# Tuning a minibinder against a DUF4376 domain-containing protein

The binder covers a mostly helical surface on a DUF4376 domain-containing protein from Fretibacterium fastidiosum. Small and hydrophobic side chains line the middle of this surface, with charged ones around its edges. Two helices of the 63-residue minibinder lie against it.

Target sequence: MGMCRCPAPKTMSGIDLDTLKTLKLDELREARIREIETGRAEIETRVGKVLFWTARDAAADLGFYVQEIALAMASGQQPQSIVRKWKTAGGVMDLPGDVAIHIGKSLADWNQVRFDREAALAAKVAAAKTPEAVQAITWNTEVN

Starting binder: MDEEEEELIEAVEELSRLFEEFVSEFDDDDDDAALAGIAEFLRRAYELLEAIAAYRRRRRRRR

Predicted starting complex, target first:
């Protein structure tokens, strides 16, 4: 067995395949983050269809409201009796506490779909055997 | 304190722990942890708060 460490296979850009895979994974990660930070989720609720920003700041603001609702419920209030005016991608609305909780779950599910997509694309990158196969994988590649 | 109140208190305490975790990760330079923490809190809050609401409806019917 040789003691010489062989370099990873070179690609047509002079970058080895393992390096191309690392760059592609970072590209996919950045694409997921960009989709979340610029996205809008259309959510069916008891007060109608609402359009919510998916960006982390909007999700976090909703998280603070949901925590307020939890504390109010601990004191015996019903979540639907709590209402705040809320800026959404679809405009300003009155946002009842029970609807906010439902929207929160919907945003979590929306994010999970994107995390799962990234994982599936990462598996395709890992399986790729050529630089052309790696380069062909994009955020919009079919994952089933 | 009855069992229902103890379960509610435990649920709120669990949510408070998850809330603190999401807040601590929000300004982290690890975007993955920040995004995952928010989502985990929102999902768990739905589960716990819906369970509490359902339990209270059952208790009211028994009375």
């Amino acid at each position: 067995m040789g003691m010489c460490r062989c370099p990873a296979p070179k690609t047509m850009s002079g970058i080895d395949l393992d390096t191309l895979k690392t760059l592609k994974l970072d590209e996919l990660r950045e694409a997921r983050i960009r989709e979340i930070e610029t996205g809008r989720a259309e959510i069916e609720t008891r007060v109608g269809k609402v359009l919510f920003w998916t960006a982390r700041d909007a999700a976090a603001d909703l998280g603070f409201y949901v925590q307020e609702i939890a504390l109010a419920m601990a004191s015996g209030q019903q979540p639907q009796s709590i209402v705040r005016k809320w800026k959404t991608a679809g405009g300003v609305m009155d946002l009842p506490g029970d609807v906010a909780i439902h929207i929160g779950k919907s945003l979590a599910d929306w994010n999970q779909v994107r995390f799962d997509r990234e994982a599936a694309l990462a598996a395709k990158v890992a399986a790729a055997k050529t630089p052309e196969a790696v380069q062909a994988i994009t955020w919009n590649t079919e994952v089933n | 304190m009855d069992e229902e109140e103890e379960e509610l208190i435990e649920a709120v305490e669990e949510l408070s722990r998850l809330f603190e975790e999401f807040v601590s990760e929000f300004d982290d330079d690890d975007d993955d942890a920040a995004l995952a923490g928010i989502a985990e809190f929102l999902r768990r809050a739905y589960e716990l708060l819906e369970a509490i609401a359902a339990y209270r409806r059952r208790r009211r019917r028994r009375r």

All structures here are computer models, and all outcomes are predictions drawn from them rather than measurements. Each trial makes one or more swaps in the template, meaning the best design so far.

## 1. D31E, R43K and Y46R

All three swaps fall in the binder's second helix. D31 touches target I33 and forms a salt bridge with target R56, R43 grips target A108 and D109, and Y46 lies against target I101, H102 and K105.

Computed binding goes down sharply, and no reliable pose emerges. Placing arginine near target K105 could cause repulsion, but the swaps cannot be judged separately.

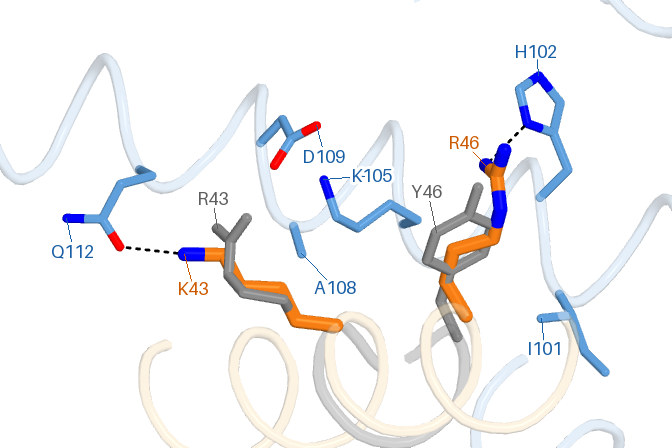
R43K and Y46R near target I101, H102, K105, A108 and D109, with old side chains gray, new ones orange and target residues blue. These views use one predicted model apiece and draw its polar contacts as dashes; the description keeps to bonds found in a majority of the models.

## 2. L42A

Binder L42, midway along the second helix, rests against target L62 and G104.

The alanine variant is predicted to bind far more weakly and cannot be placed with confidence. Glycine has no side chain, so leucine probably fills space over target G104 that alanine leaves empty.

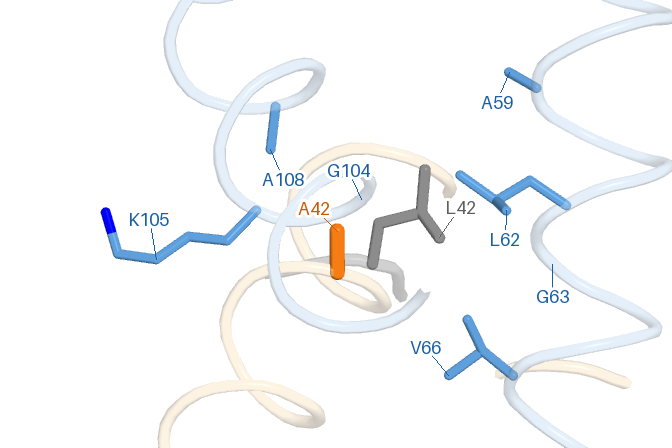
L42A with target L62, V66 and G104.

## 3. D31Y

This swap replaces only the aspartate at the start of the binder's second helix, which contacts target I33 and R56.

The modelled interaction gets stronger, and this variant becomes the template. Y31 keeps both neighbors and adds packing and a hydrogen bond with target E37, while binder loop residue D29 takes over the salt bridge to target R56. Tyrosine likely suits this mixed patch because it offers both a broad ring and a polar tip.

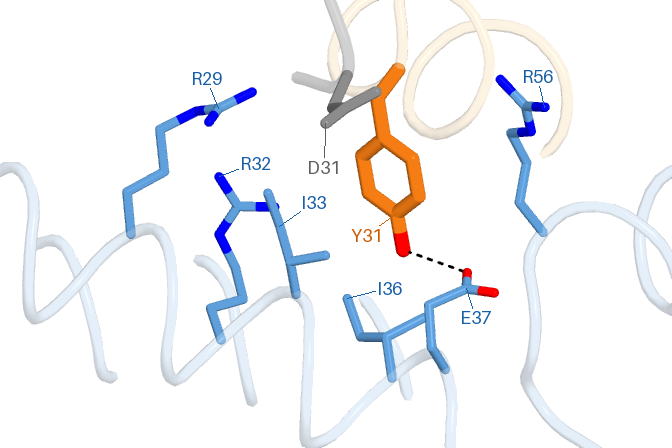
D31Y with target I33, E37 and R56.

## 4. I38L

In the template, I38 of the second helix sits against target A59.

Leucine sends computed binding down steeply and leaves the pose uncertain. The two side chains are isomers that branch at different carbons, so shape probably matters here more than hydrophobicity alone.

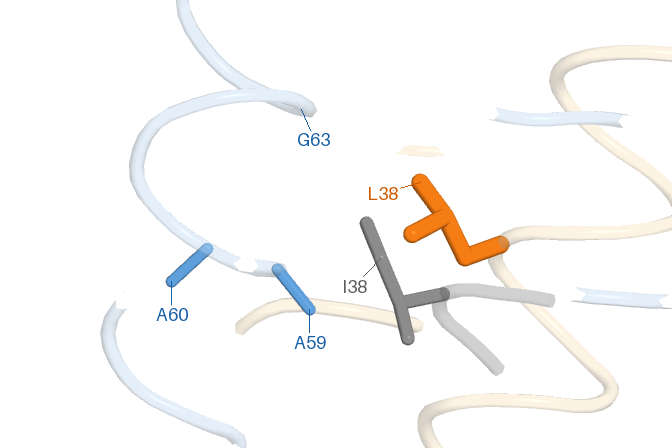
I38L with target A59, A60 and G63.

## 5. F41Y, A45Q and L49K

These binder positions follow one face of the second helix. F41 covers target G63, V66 and Q67, A45 grazes target V66 and I101, and L49 meets target P79 and I101.

The variant is predicted to bind much worse, with no dependable pose. Each swap brings a polar group to a largely nonpolar surface, where shedding water may be costly.

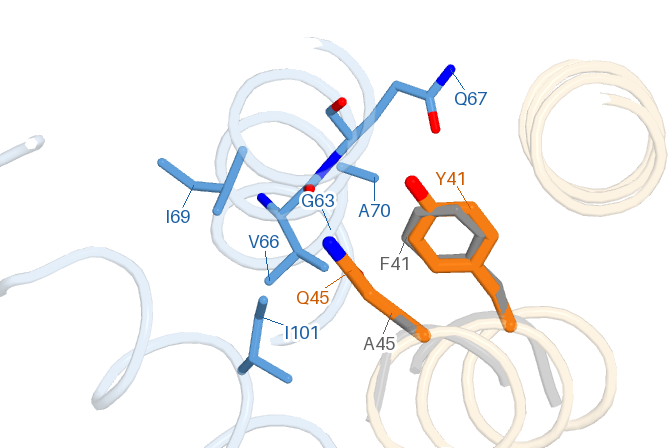
F41Y and A45Q laid onto the template's pose, near target G63, V66, Q67 and I101.

## 6. S16D, F41Q and Y46D

S16, in the binder's first helix, hydrogen-bonds to target Q67. Binder F41 covers target G63, V66 and Q67, while Y46 lies along target I101, H102 and K105.

The modelled interaction gets much weaker. D16 keeps its hydrogen bond, and Q41 forms bonds to target Q67 and the G63 backbone. However, Q41 loses target V66 and D46 loses target H102, suggesting that the new polar contacts cannot replace the aromatic packing.

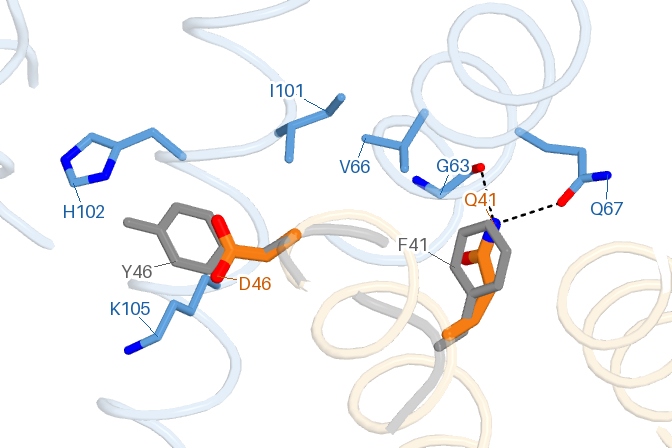
F41Q and Y46D with target G63, V66, Q67, I101, H102 and K105.

## 7. R56K

The binder has its own R56, late in the second helix, which only brushes target M73 and the loop from G76 to Q78.

With lysine there, computed binding goes down a long way and the pose becomes unreliable. Such light contacts do not explain the drop, especially as the charge is preserved.

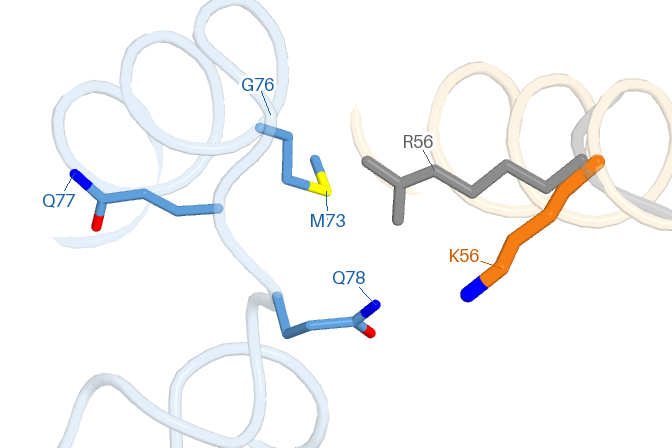
Binder R56K laid onto the template's pose, beside target M73, G76, Q77 and Q78.

## 8. F19Y, F26Y and R56E

In the first helix, binder F19 touches target G63, F64 and Q67, and F26 touches target R56 and A60. Binder R56 skims the target loop around Q77.

Computed binding is about the same, so the template stays. Y19 loses target G63, Y26 adds a hydrogen bond to target D57, and E56 just reaches target Q78. The retained rings may preserve the fit, and binder position 56 apparently does not require a positive charge in this combination.

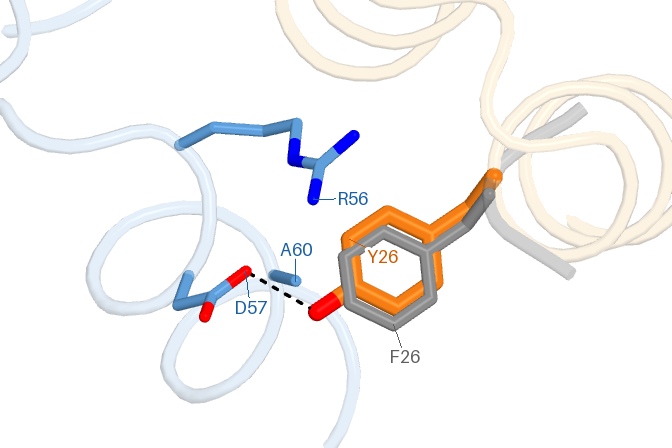
F26Y with target R56, D57 and A60.

## 9. L35N

Binder L35, early in the second helix, nestles among target I36, R56 and F115.

The modelled interaction is essentially unchanged, and the swap is not kept. N35 gives up that packing but hydrogen-bonds to target N111, which may offset the loss.

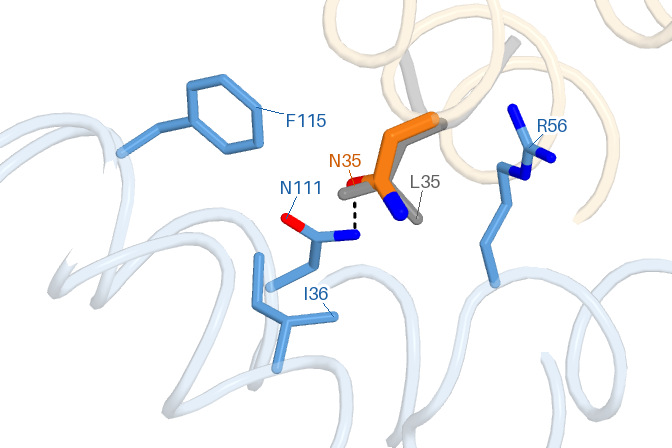
L35N with target I36, R56, N111 and F115.

## 10. D32R, F41I and L42M

Binder D32, near the start of the second helix, forms salt bridges with target R29 and R32. Binder F41 spans target G63, V66 and Q67, and L42 contacts target V66 and G104.

This design is predicted to bind far more weakly, and the model finds no convincing placement. Arginine facing arginines is a plausible cause, though the reshaped central side chains could also contribute.

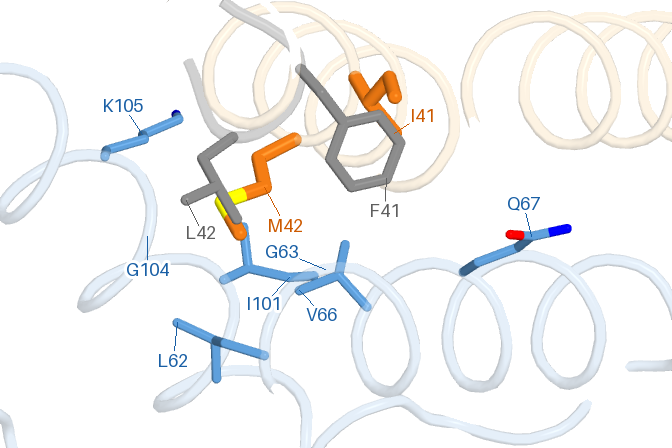
L42M and F41I with target G63, V66, Q67 and G104.

## 11. D32Y

Here binder D32, the partner of target R29 and R32, changes on its own.

Computed binding goes down heavily. Y32 lies against target R32 and F115, but the salt bridges are gone. This positively charged patch seems to need an acid more than a ring.

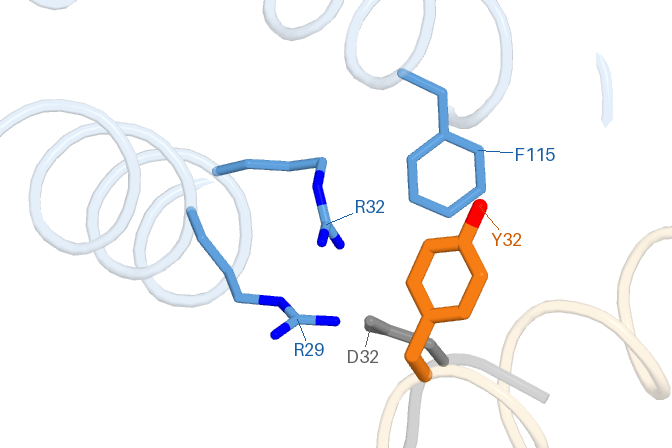
Binder D32Y with target R29, R32 and F115.

## 12. F41Y, R43L and A45L

In the middle of the second helix, F41 covers target G63, V66 and Q67, and A45 lightly touches target V66 and I101. Binder R43 hydrogen-bonds to the backbone of target A108 and pairs with target D109.

The modelled interaction gets far weaker, without a trustworthy pose. Extra bulk at binder positions 41 and 45 may crowd the interface, but no swap is isolated.

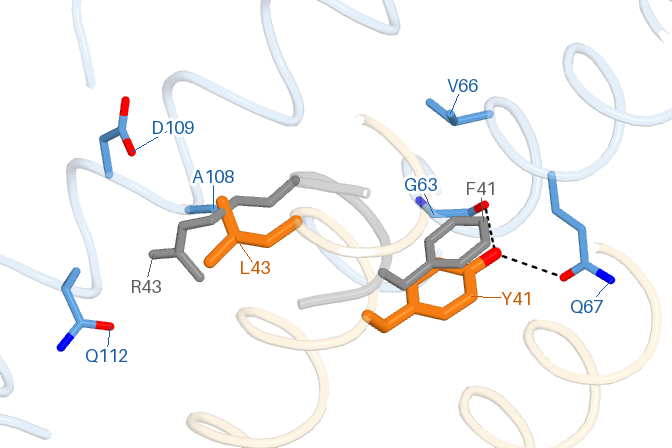
F41Y and R43L with target G63, V66, Q67, A108 and D109.

## 13. V23L

Binder V23, in the first helix, leans on target F64.

The leucine variant is predicted to bind about equally well, leaving the template unchanged. L23 touches the same ring, so its extra carbon appears to add little.

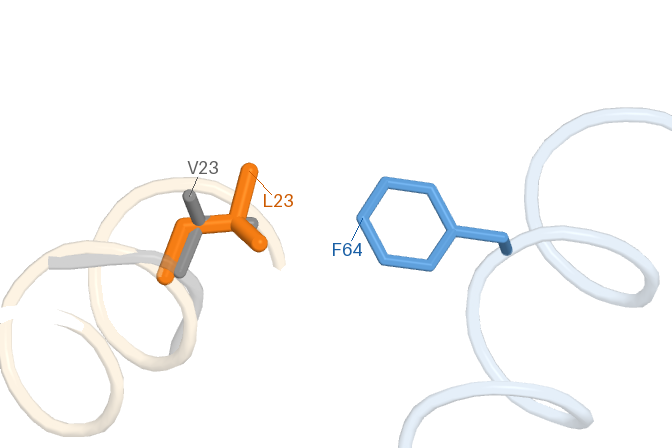
V23L beside target F64.

## 14. R43F, L48A and R56V

Along the binder's second helix, R43 engages target A108 and D109, L48 rests on target M73, and R56 glances off target M73 and the adjoining loop.

The combination is predicted to bind much worse, and its pose is unresolved. Reduced cover over target M73 or an awkward ring at binder position 43 could be responsible.

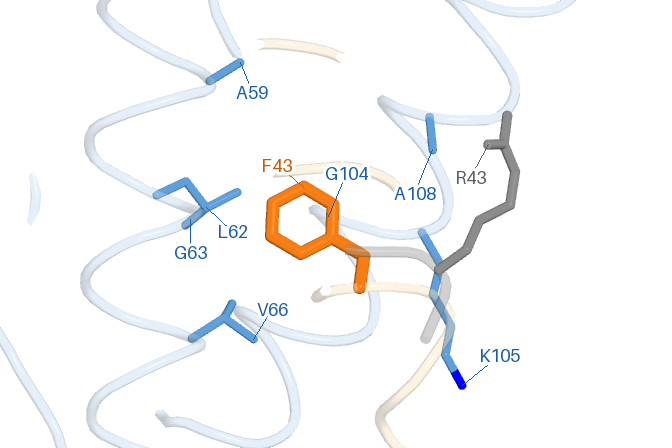
R43F with target G104, K105 and A108.

## 15. V12F, A36R and A39N

V12, in the binder's first helix, touches target A74. In the second helix, A36 has no consistent partner and A39 sits against target A108.

This variant is predicted to bind more tightly and becomes the template. F12 covers target M73 as well as A74, binder R36 lies against target F115, and N39 keeps target A108 while hydrogen-bonding to N111. The larger side chains probably reach unused surface, though the credit belongs to the set.

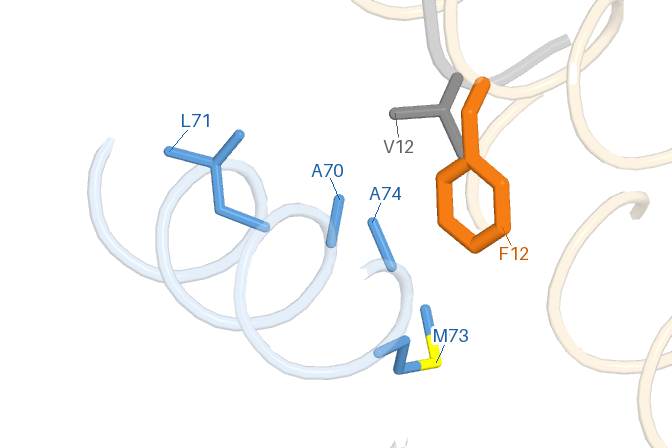
V12F with target A70, L71, M73 and A74.

## 16. Y31R, L35F and F41W

All three sit in the second helix. Binder Y31 contacts target I33, E37 and R56, L35 meets target I36, R56 and F115, and F41 covers target G63, V66 and Q67.

Computed binding goes down by a wide margin. R31 pairs with target D57, but loses I33 and E37 and sits near the like charge of target R56. F35 additionally reaches target A59 and N111, while W41 keeps the same partners. Repulsion and crowding may outweigh the added contacts.

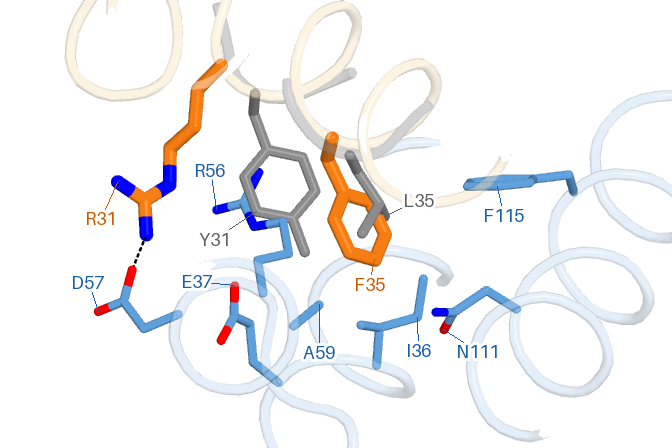
L35F and Y31R with target I36, E37, R56, D57, A59, N111 and F115.

## 17. F26W, A45I and R56W

Binder F26, in the first helix, lies on target R56 and A60. In the second, A45 scarcely reaches target V66 and I101, and binder R56 now hydrogen-bonds to target Q78.

The modelled interaction gets substantially weaker. W26 keeps its partners, I45 presses on target V66, and W56 touches target A74 through G76 and bonds to the M73 and A74 backbone. Binder D29 and R43 lose their salt bridges, hinting that the added bulk shifts the fit.

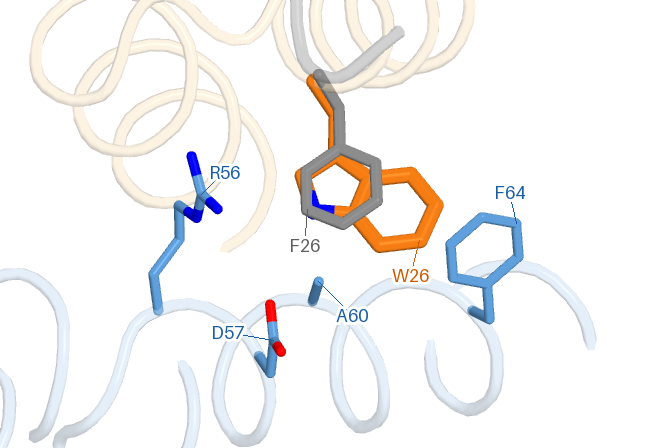
F26W with target R56, D57, A60 and F64.

## 18. R43T

Binder R43, in the second helix, contacts target A108 and forms a salt bridge with target D109.

Computed binding holds roughly steady, and the template is retained. T43 drops these contacts and rests on target K105 instead. The salt bridge therefore seems dispensable, and its loss alone is unlikely to explain the earlier setbacks.

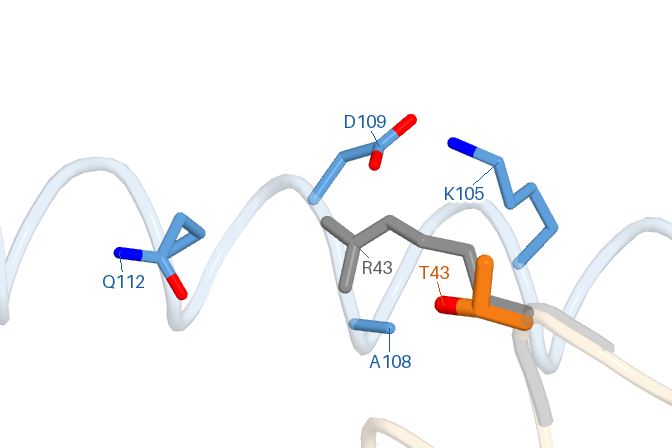
R43T with target K105, A108, D109 and Q112.

## What the predictions favor

The best design is the template from trial 15, carrying V12F, D31Y, A36R and A39N. It has a confidently modelled interface and is predicted to bind better than the starting binder.

Final binder: MDEEEEELIEAFEELSRLFEEFVSEFDDDDYDAALRGINEFLRRAYELLEAIAAYRRRRRRRR

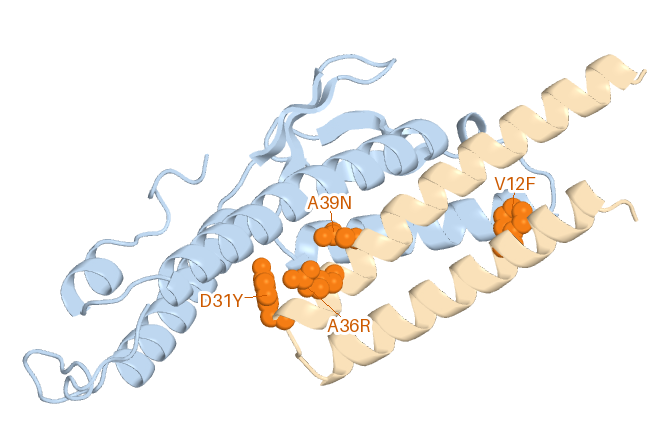
The final complex, with the target pale blue, the binder pale orange and side chains that differ from the start as orange spheres.

The predictions favor a closely fitted hydrophobic center, with binder I38 against target A59 and L42 against target V66 and G104. Binder F41 and Y46 also look worth keeping, although their replacements were tested only alongside other swaps. On the first helix, aromatic rings at 19, 22 and 26 cover the target around A60 and F64.

At the edges, the models favor an acid at binder position 32 facing target R29 and R32, and tyrosine at 31 reaching target E37. Binder F12, R36 and N39 help as a group. Positions 23, 35 and 43 tolerate leucine, asparagine and threonine, respectively, while position 56 responds too inconsistently for a simple rule.

The predictions argue against shrinking binder L42, changing the branching of I38 or removing the charge of D32. More tentatively, they discourage polar or bulkier groups in the center and positive charges beside the target's arginines.